Q: An arginine sits on one strand of the target, a KTSC domain-containing protein from Bacteroidota, facing an antibody Fv.
The target sequence is: MPSSVVLRINYHLELKALTVTFISGEIYLYENVPEKIYKEFKASVSKGNYLNRKIKKCYRAKKVL
The starting Fv is: VH: QVQLQQSGPELVRPGVSVKISCKGSGYDFTQHLLHWVKQSHAESLEWIGVIQPRAGKKNYNQKFKDKATMTVDISSSTAYLELARLTSEDSAIYYCARDLNFLLYLDYWGQGTLVTVSS VL: DIVMTQTPKFLLVSAGDKVTITCKASQSDEPSLTWYQQKPGQSPKLLIYYSSIRQAGVPDRFTGSGYGTDFTFTISTVQAEDLAVYFCQQGYGQTVTFGGGTKVEIK

Modelled complex:
Amino acid sequence: MPSSVVLRINYHLELKALTVTFISGEIYLYENVPEKIYKEFKASVSKGNYLNRKIKKCYRAKKVL
Amino acid sequence: QVQLQQSGPELVRPGVSVKISCKGSGYDFTQHLLHWVKQSHAESLEWIGVIQPRAGKKNYNQKFKDKATMTVDISSSTAYLELARLTSEDSAIYYCARDLNFLLYLDYWGQGTLVTVSS
Amino acid sequence: DIVMTQTPKFLLVSAGDKVTITCKASQSDEPSLTWYQQKPGQSPKLLIYYSSIRQAGVPDRFTGSGYGTDFTFTISTVQAEDLAVYFCQQGYGQTVTFGGGTKVEIK
Repeated sequence: MPSSVVLRINYHLELKALTVTFISGEIYLYENVPEKIYKEFKASVSKGNYLNRKIKKCYRAKKVL
Repeated sequence: QVQLQQSGPELVRPGVSVKISCKGSGYDFTQHLLHWVKQSHAESLEWIGVIQPRAGKKNYNQKFKDKATMTVDISSSTAYLELARLTSEDSAIYYCARDLNFLLYLDYWGQGTLVTVSS
Repeated sequence: DIVMTQTPKFLLVSAGDKVTITCKASQSDEPSLTWYQQKPGQSPKLLIYYSSIRQAGVPDRFTGSGYGTDFTFTISTVQAEDLAVYFCQQGYGQTVTFGGGTKVEIK
């Protein structure tokens, strides 16, 4: 499991690709993430909690680094 | 105007090492992955590896694990590639290239650094 | 590891001809492909990513298509300045793999 401390979130609208960078330096790409989910994630109080509850359960992940 | 400016050509003897540089400007150096690519011939691009500048996390092509060392200096926005124990097979143009939005697409490339290992 | 098989290796064409280059990936779970152009004496330049999306400033005559393991790059009406080597490259993954390149020459 990557660190729960999210450093950075990037989103590519056209590809619906959400990338999450952790303080550890690990980077994960989540596929087919709707823009609405990205915006909710970005606005969430606890990035780690939102990621675990809403994103990891719903979207395929690839480890980028 | 994103730019990746690489150090100049190197003419070196077999058996020594060389360290080449890649300075990024026009963007936030810490927000993009940086890749290194070897070009031995006009029709031969080989990926060496990728480095994440902030944390120093790296991933190498297995072929280059014992040949190449990637490092960064965040304060100068400069990445380095060190090539060890050079042979004639290491003679090539070496590029640094920036990742497109963490998708492993290379949207900007440096001008390349020619490394020539003398016979 | 993904193997990228790019064909043909060489094309000699006239200005105005259609150029078609193909890449085949050894695995189907890499659904996208990137295409680069390298003109003589220059660095590679990104033309197309995610199989079919043109980078900003890339002319309409350059197109890409495909899914799964079979991908196609096309220059609809080749021009003299299109003389270059073209490379495909896989998209998603922890590693990056390039095709063997296609040299396009204009007579």
How should I read the comparisons?

A: All structures and binding effects here are computed estimates that experiments would need to confirm. Each variant is compared with the working design, the best so far. Binder residues are marked VH or VL, unmarked ones are the target's, and numbering is sequential along each chain.

Q: True or false: VH K57H/VL I53W would boost affinity.

A: False; predicted affinity goes down. VH Lys57 lies against Gly25 and Leu65, and VL Ile53 against Glu14. With both replaced by rings, the model finds no reliable pose, and neither swap can be singled out.

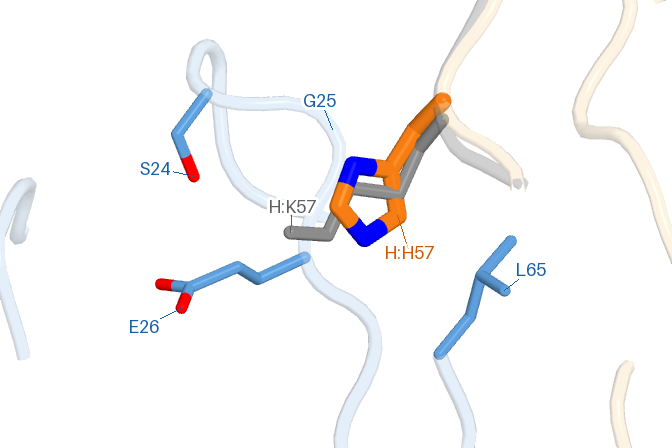
VH K57H near Gly25 and Leu65, with the old side chain gray, the new one orange and target residues blue. Here and below, any dashes link polar atoms that lie close in one sampled model; the text counts only contacts that most of the models share.

Q: Is the VH L103I variant predicted to be the better binder?

A: No, predicted comparable, so the leucine stays. In CDR-H3 it touches His12, Leu15 and Leu29. Isoleucine keeps the first two, suggesting that this patch tolerates a similarly sized aliphatic group.

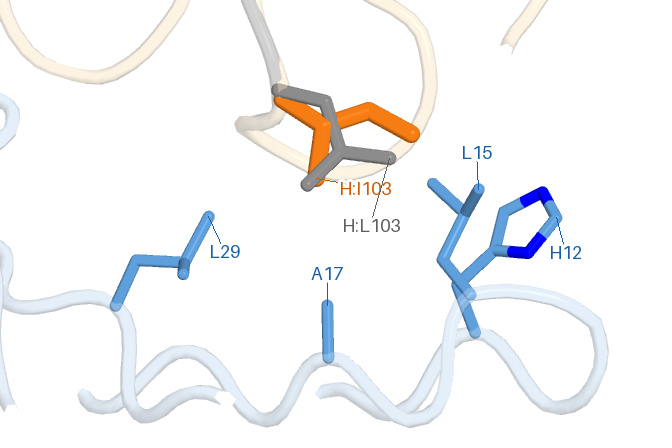
VH L103I with His12, Leu15, Ala17 and Leu29.

Q: Could you help me understand how VH N59F affects recognition?

A: Predicted recognition suffers. VH Asn59, in CDR-H2, only grazes Leu65. Phenylalanine leaves no dependable pose, perhaps because there is too little room for a ring.

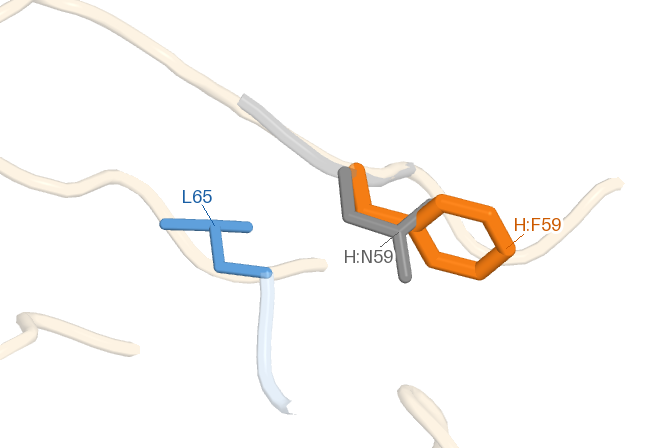
VH N59F beside Leu65.

Q: True or false: VH A55V/VL I53Y would raise affinity.

A: True, predicted affinity goes up, and both enter the working design. Alanine only skims the Ile23–Gly25 turn, whereas valine rests on Gly25, whose lack of a side chain leaves room. The CDR-L2 tyrosine keeps Glu14 and adds Leu15, and VL Glu30 gains a salt bridge to Lys62. Either swap could be responsible.

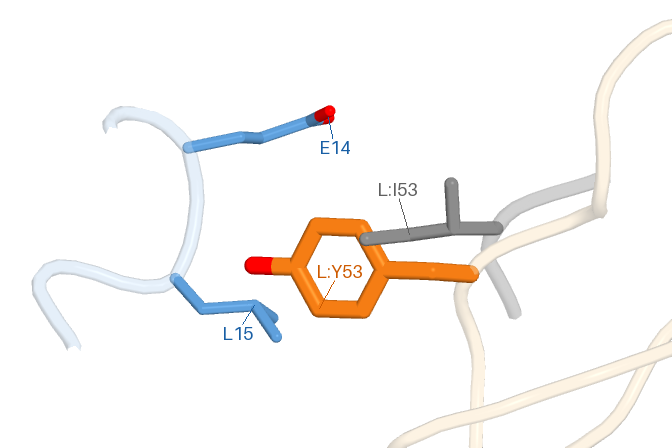
VL I53Y with Glu14 and Leu15.

Q: Is VH F102K/VL S32Y predicted to bind better?

A: Yes, predicted better, and both are kept. VH Phe102 covers Asn10, Thr19 and Ile27; lysine retains Ile27 and hydrogen-bonds to Thr21, suiting a partly polar surface. In CDR-L1, serine has no lasting contact, while tyrosine reaches Leu29 and hydrogen-bonds to Glu31. The credit cannot be divided.

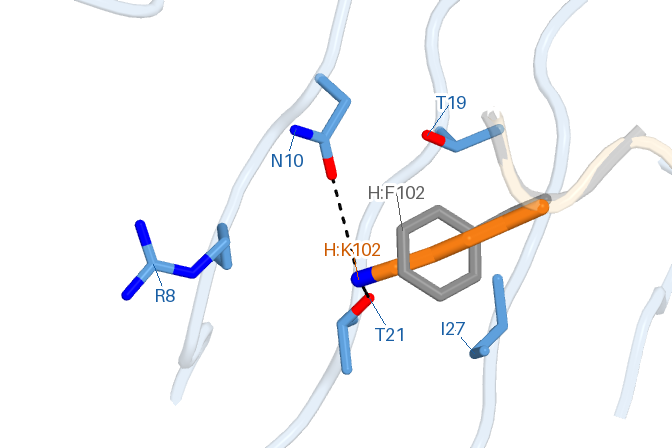
VH F102K with Asn10, Thr19, Thr21 and Ile27.

Q: What does VH L104V do to recognition?

A: Recognition is predicted to suffer. Leucine reaches Val64, but valine, one carbon shorter, apparently cannot. The bond from VH Lys102 to Thr21 also disappears, despite new backbone hydrogen bonds from the target to VH Arg54.

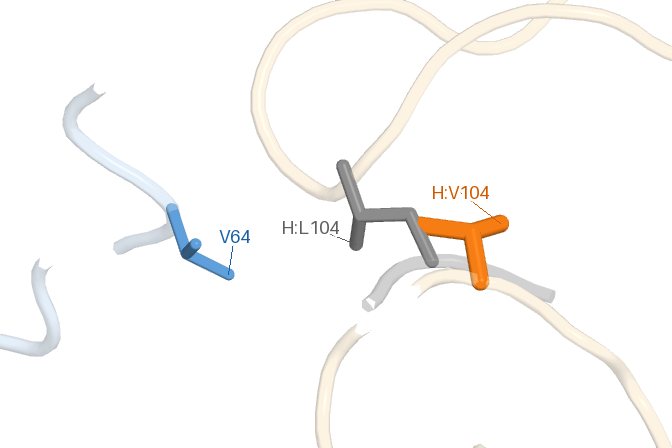
VH L104V beside Val64.

Q: True or false: VH L33W would strengthen binding.

A: False; predicted affinity falls sharply. This CDR-H1 leucine sits against Ile27, a good hydrophobic match. Tryptophan gives no trustworthy pose, probably because its double ring crowds the interface.

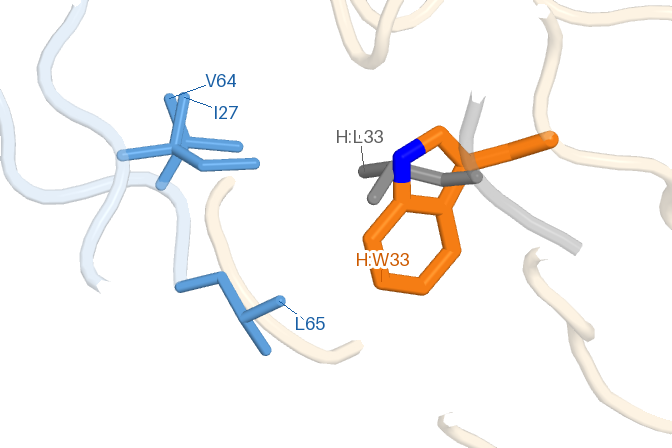
VH L33W with Ile27, Val64 and Leu65.

Q: Is the VH Q52L variant predicted to be the better binder?

A: Yes, predicted better, and it becomes the working design. Glutamine touches Leu65, while leucine settles against Gly25, and VH Gln31 loses a hydrogen bond to Arg8. A nonpolar group may suit this spot, but the contacts alone do not explain the gain.

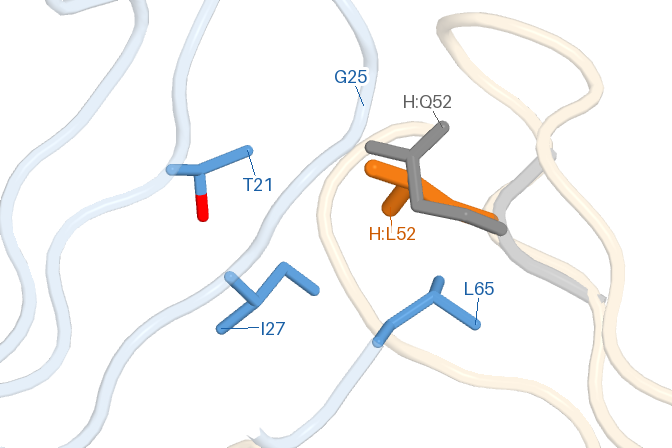
VH Q52L with Gly25, Ile27 and Leu65.

Q: I wonder how VL Q94L affects recognition.

A: Predicted recognition suffers. The CDR-L3 glutamine contacts Lys63 and Val64, and leucine adds Leu65. However, VL Asp29 and VL Glu30 both lose salt bridges to Arg60, which may outweigh the extra packing.

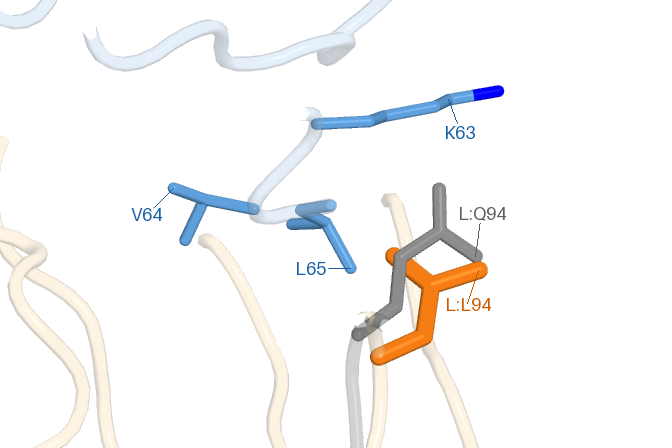
VL Q94L with Lys63, Val64 and Leu65.

Q: True or false: VH L103W/Y105K would boost affinity.

A: False; predicted affinity drops steeply. VH Leu103 by now touches His12, Ala17 and Leu29. Tryptophan spreads onto Asn10, Tyr11 and Thr19 but abandons Leu29, and VH Leu104 loses Val64. VH Tyr105 brushes His12, while lysine holds nothing steadily. Bulk may displace the loop, though either swap could be at fault.

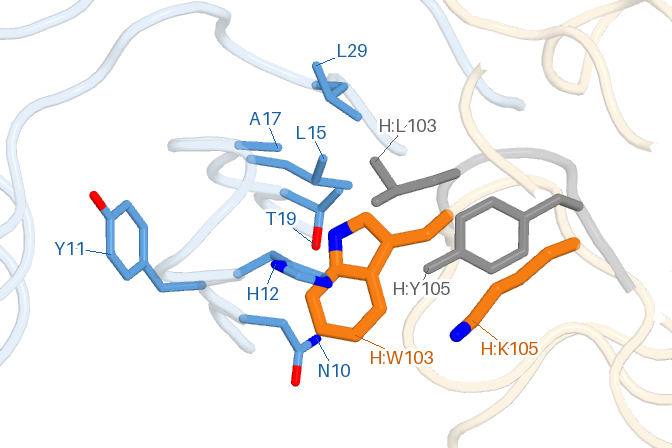
VH L103W/Y105K with Asn10, His12, Ala17, Thr19 and Leu29.

Q: Is VH R54L predicted to bind better?

A: No, predicted comparable, so it is set aside. Arginine and leucine both lie against Leu7, suggesting that a hydrocarbon stretch is enough for that contact. Removing the positive charge brings no clear benefit.

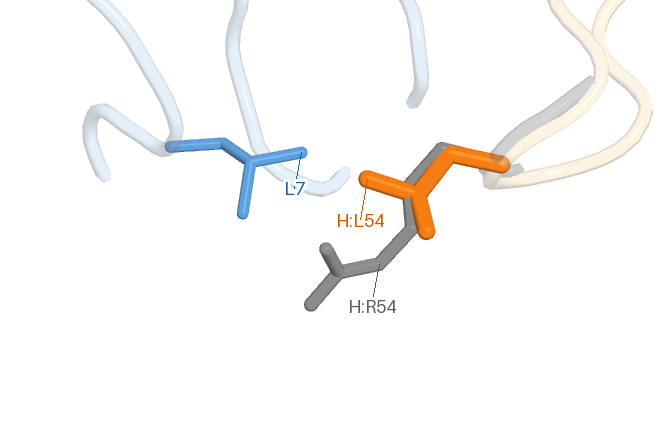
VH R54L beside Leu7.

Q: How does VH K58F/VL Y53P affect recognition?

A: Predicted recognition looks essentially the same, and neither is kept. At VH 58, both lysine and phenylalanine scarcely reach Leu65. At VL 53, proline trades tyrosine's Leu15 contact for Glu14. Both positions seem tolerant, unless the effects cancel.

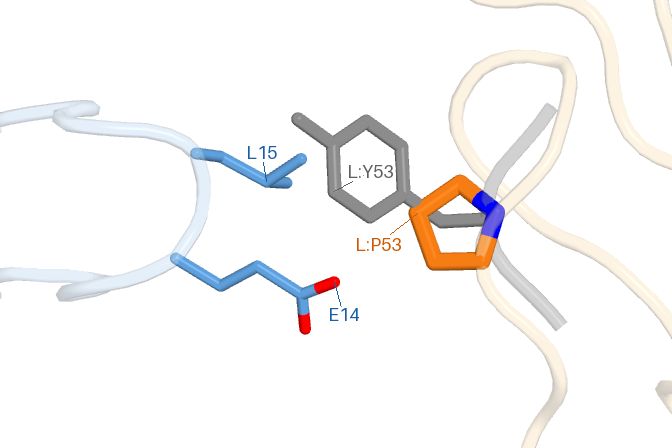
VL Y53P with Glu14 and Leu15.

Q: True or false: VH L52I would increase affinity.

A: False; predicted affinity goes far down. Isoleucine adds Ile27 and Leu65 to leucine's Gly25 contact, but VH Val55 loses Gly25, VH Lys57 loses Leu65 and VH Leu103 loses His12. Branching close to the backbone may push these neighbors out of place.

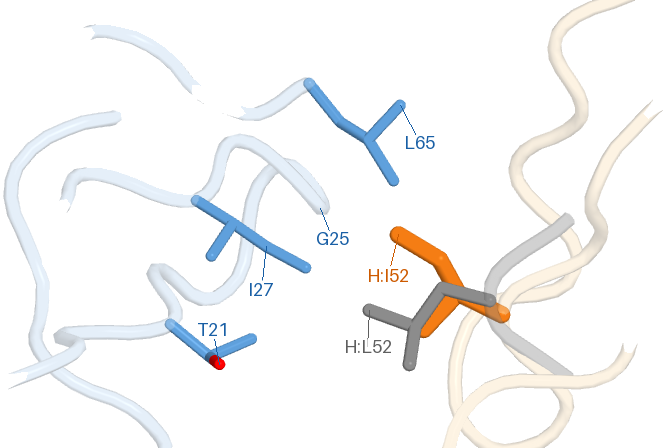
VH L52I with Gly25, Ile27 and Leu65.

Q: Is the VH K102P variant predicted to be the better binder?

A: No, predicted worse. Proline keeps Ile27 and adds Thr19, but cannot make lysine's hydrogen bond to Thr21, and VH Leu103 leaves Ala17. New backbone hydrogen bonds involving VH Asn101 apparently do not compensate.

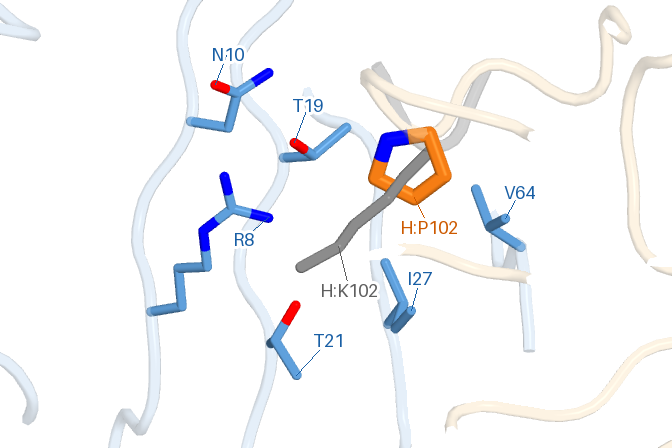
VH K102P with Thr19, Thr21 and Ile27.

Q: Could you explain the effect of VH R54E on recognition?

A: Recognition is predicted to improve, and the swap joins the working design. Glutamate keeps arginine's Leu7 contact and forms a salt bridge with Arg8, to which VH Gln31 also hydrogen-bonds again. Leucine here restores that hydrogen bond too, without a gain, so the opposite charge is the likely cause.

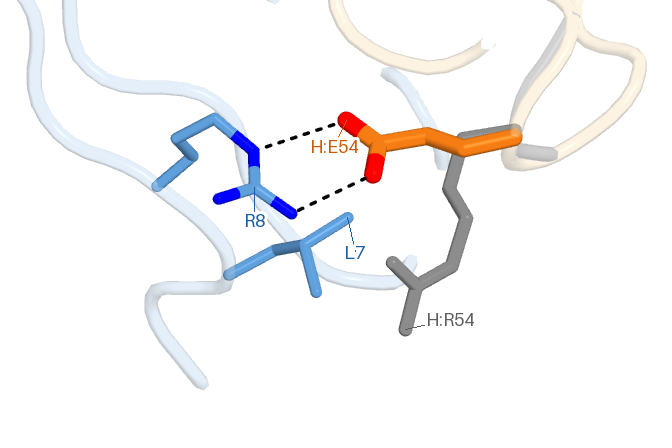
VH R54E with Leu7 and Arg8.

Q: True or false: VH Y105R would boost affinity.

A: False; predicted affinity goes down. Tyrosine and arginine both only brush His12, but VH Leu103 loses Ala17 and VL Gln94 loses Val64. The effect seems indirect, perhaps because the tyrosine supports CDR-H3.

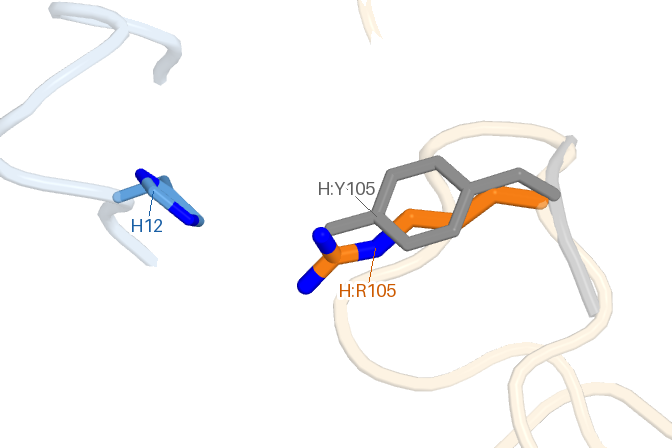
VH Y105R beside His12.

Q: Which design comes out best?

A: The one carrying VH Q52L/R54E/A55V/F102K and VL S32Y/I53Y. It is predicted to bind far better than the start, with a confidently modelled interface.
Its sequence is: VH: QVQLQQSGPELVRPGVSVKISCKGSGYDFTQHLLHWVKQSHAESLEWIGVILPEVGKKNYNQKFKDKATMTVDISSSTAYLELARLTSEDSAIYYCARDLNKLLYLDYWGQGTLVTVSS VL: DIVMTQTPKFLLVSAGDKVTITCKASQSDEPYLTWYQQKPGQSPKLLIYYSSYRQAGVPDRFTGSGYGTDFTFTISTVQAEDLAVYFCQQGYGQTVTFGGGTKVEIK

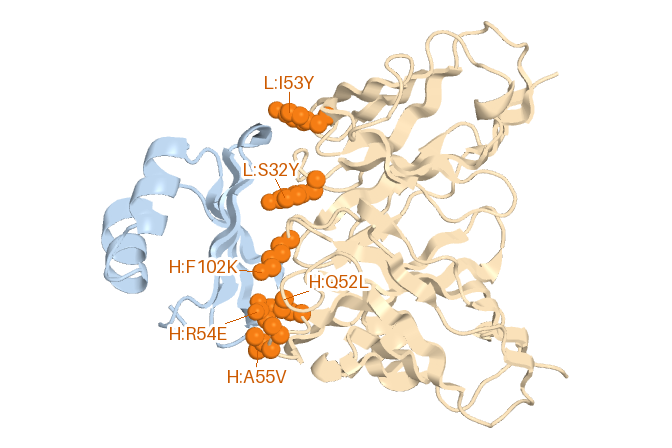
The whole final complex, with the target pale blue, the binder pale orange and side chains that differ from the start as orange spheres.

Q: What does this target want from a binder?

A: The predictions favor well-fitted aliphatic side chains across its strands: VH Leu33 on Ile27, VH Leu104 long enough to reach Val64, and VH Leu103, where isoleucine is tolerated, on His12, Ala17 and Leu29. Near Gly25 they favor leucine at VH 52, with VH Val55 and VH Lys57 covering that turn.

The favored polar partners are an acid at VH 54 for Arg8, lysine at VH 102 for Thr21 despite its closeness to Arg8, and glutamine at VL 94 beside Lys63 and Val64. Tyrosines at VL 32 and VL 53 cover Leu29 and Leu15, though each arrives with another swap and VL 53 appears adaptable.

The predictions disfavor large rings at VH 33 and VH 59, isoleucine at VH 52, valine at VH 104, proline at VH 102 and arginine at VH 105. Extra contacts at one position are a poor guide when residues elsewhere lose theirs.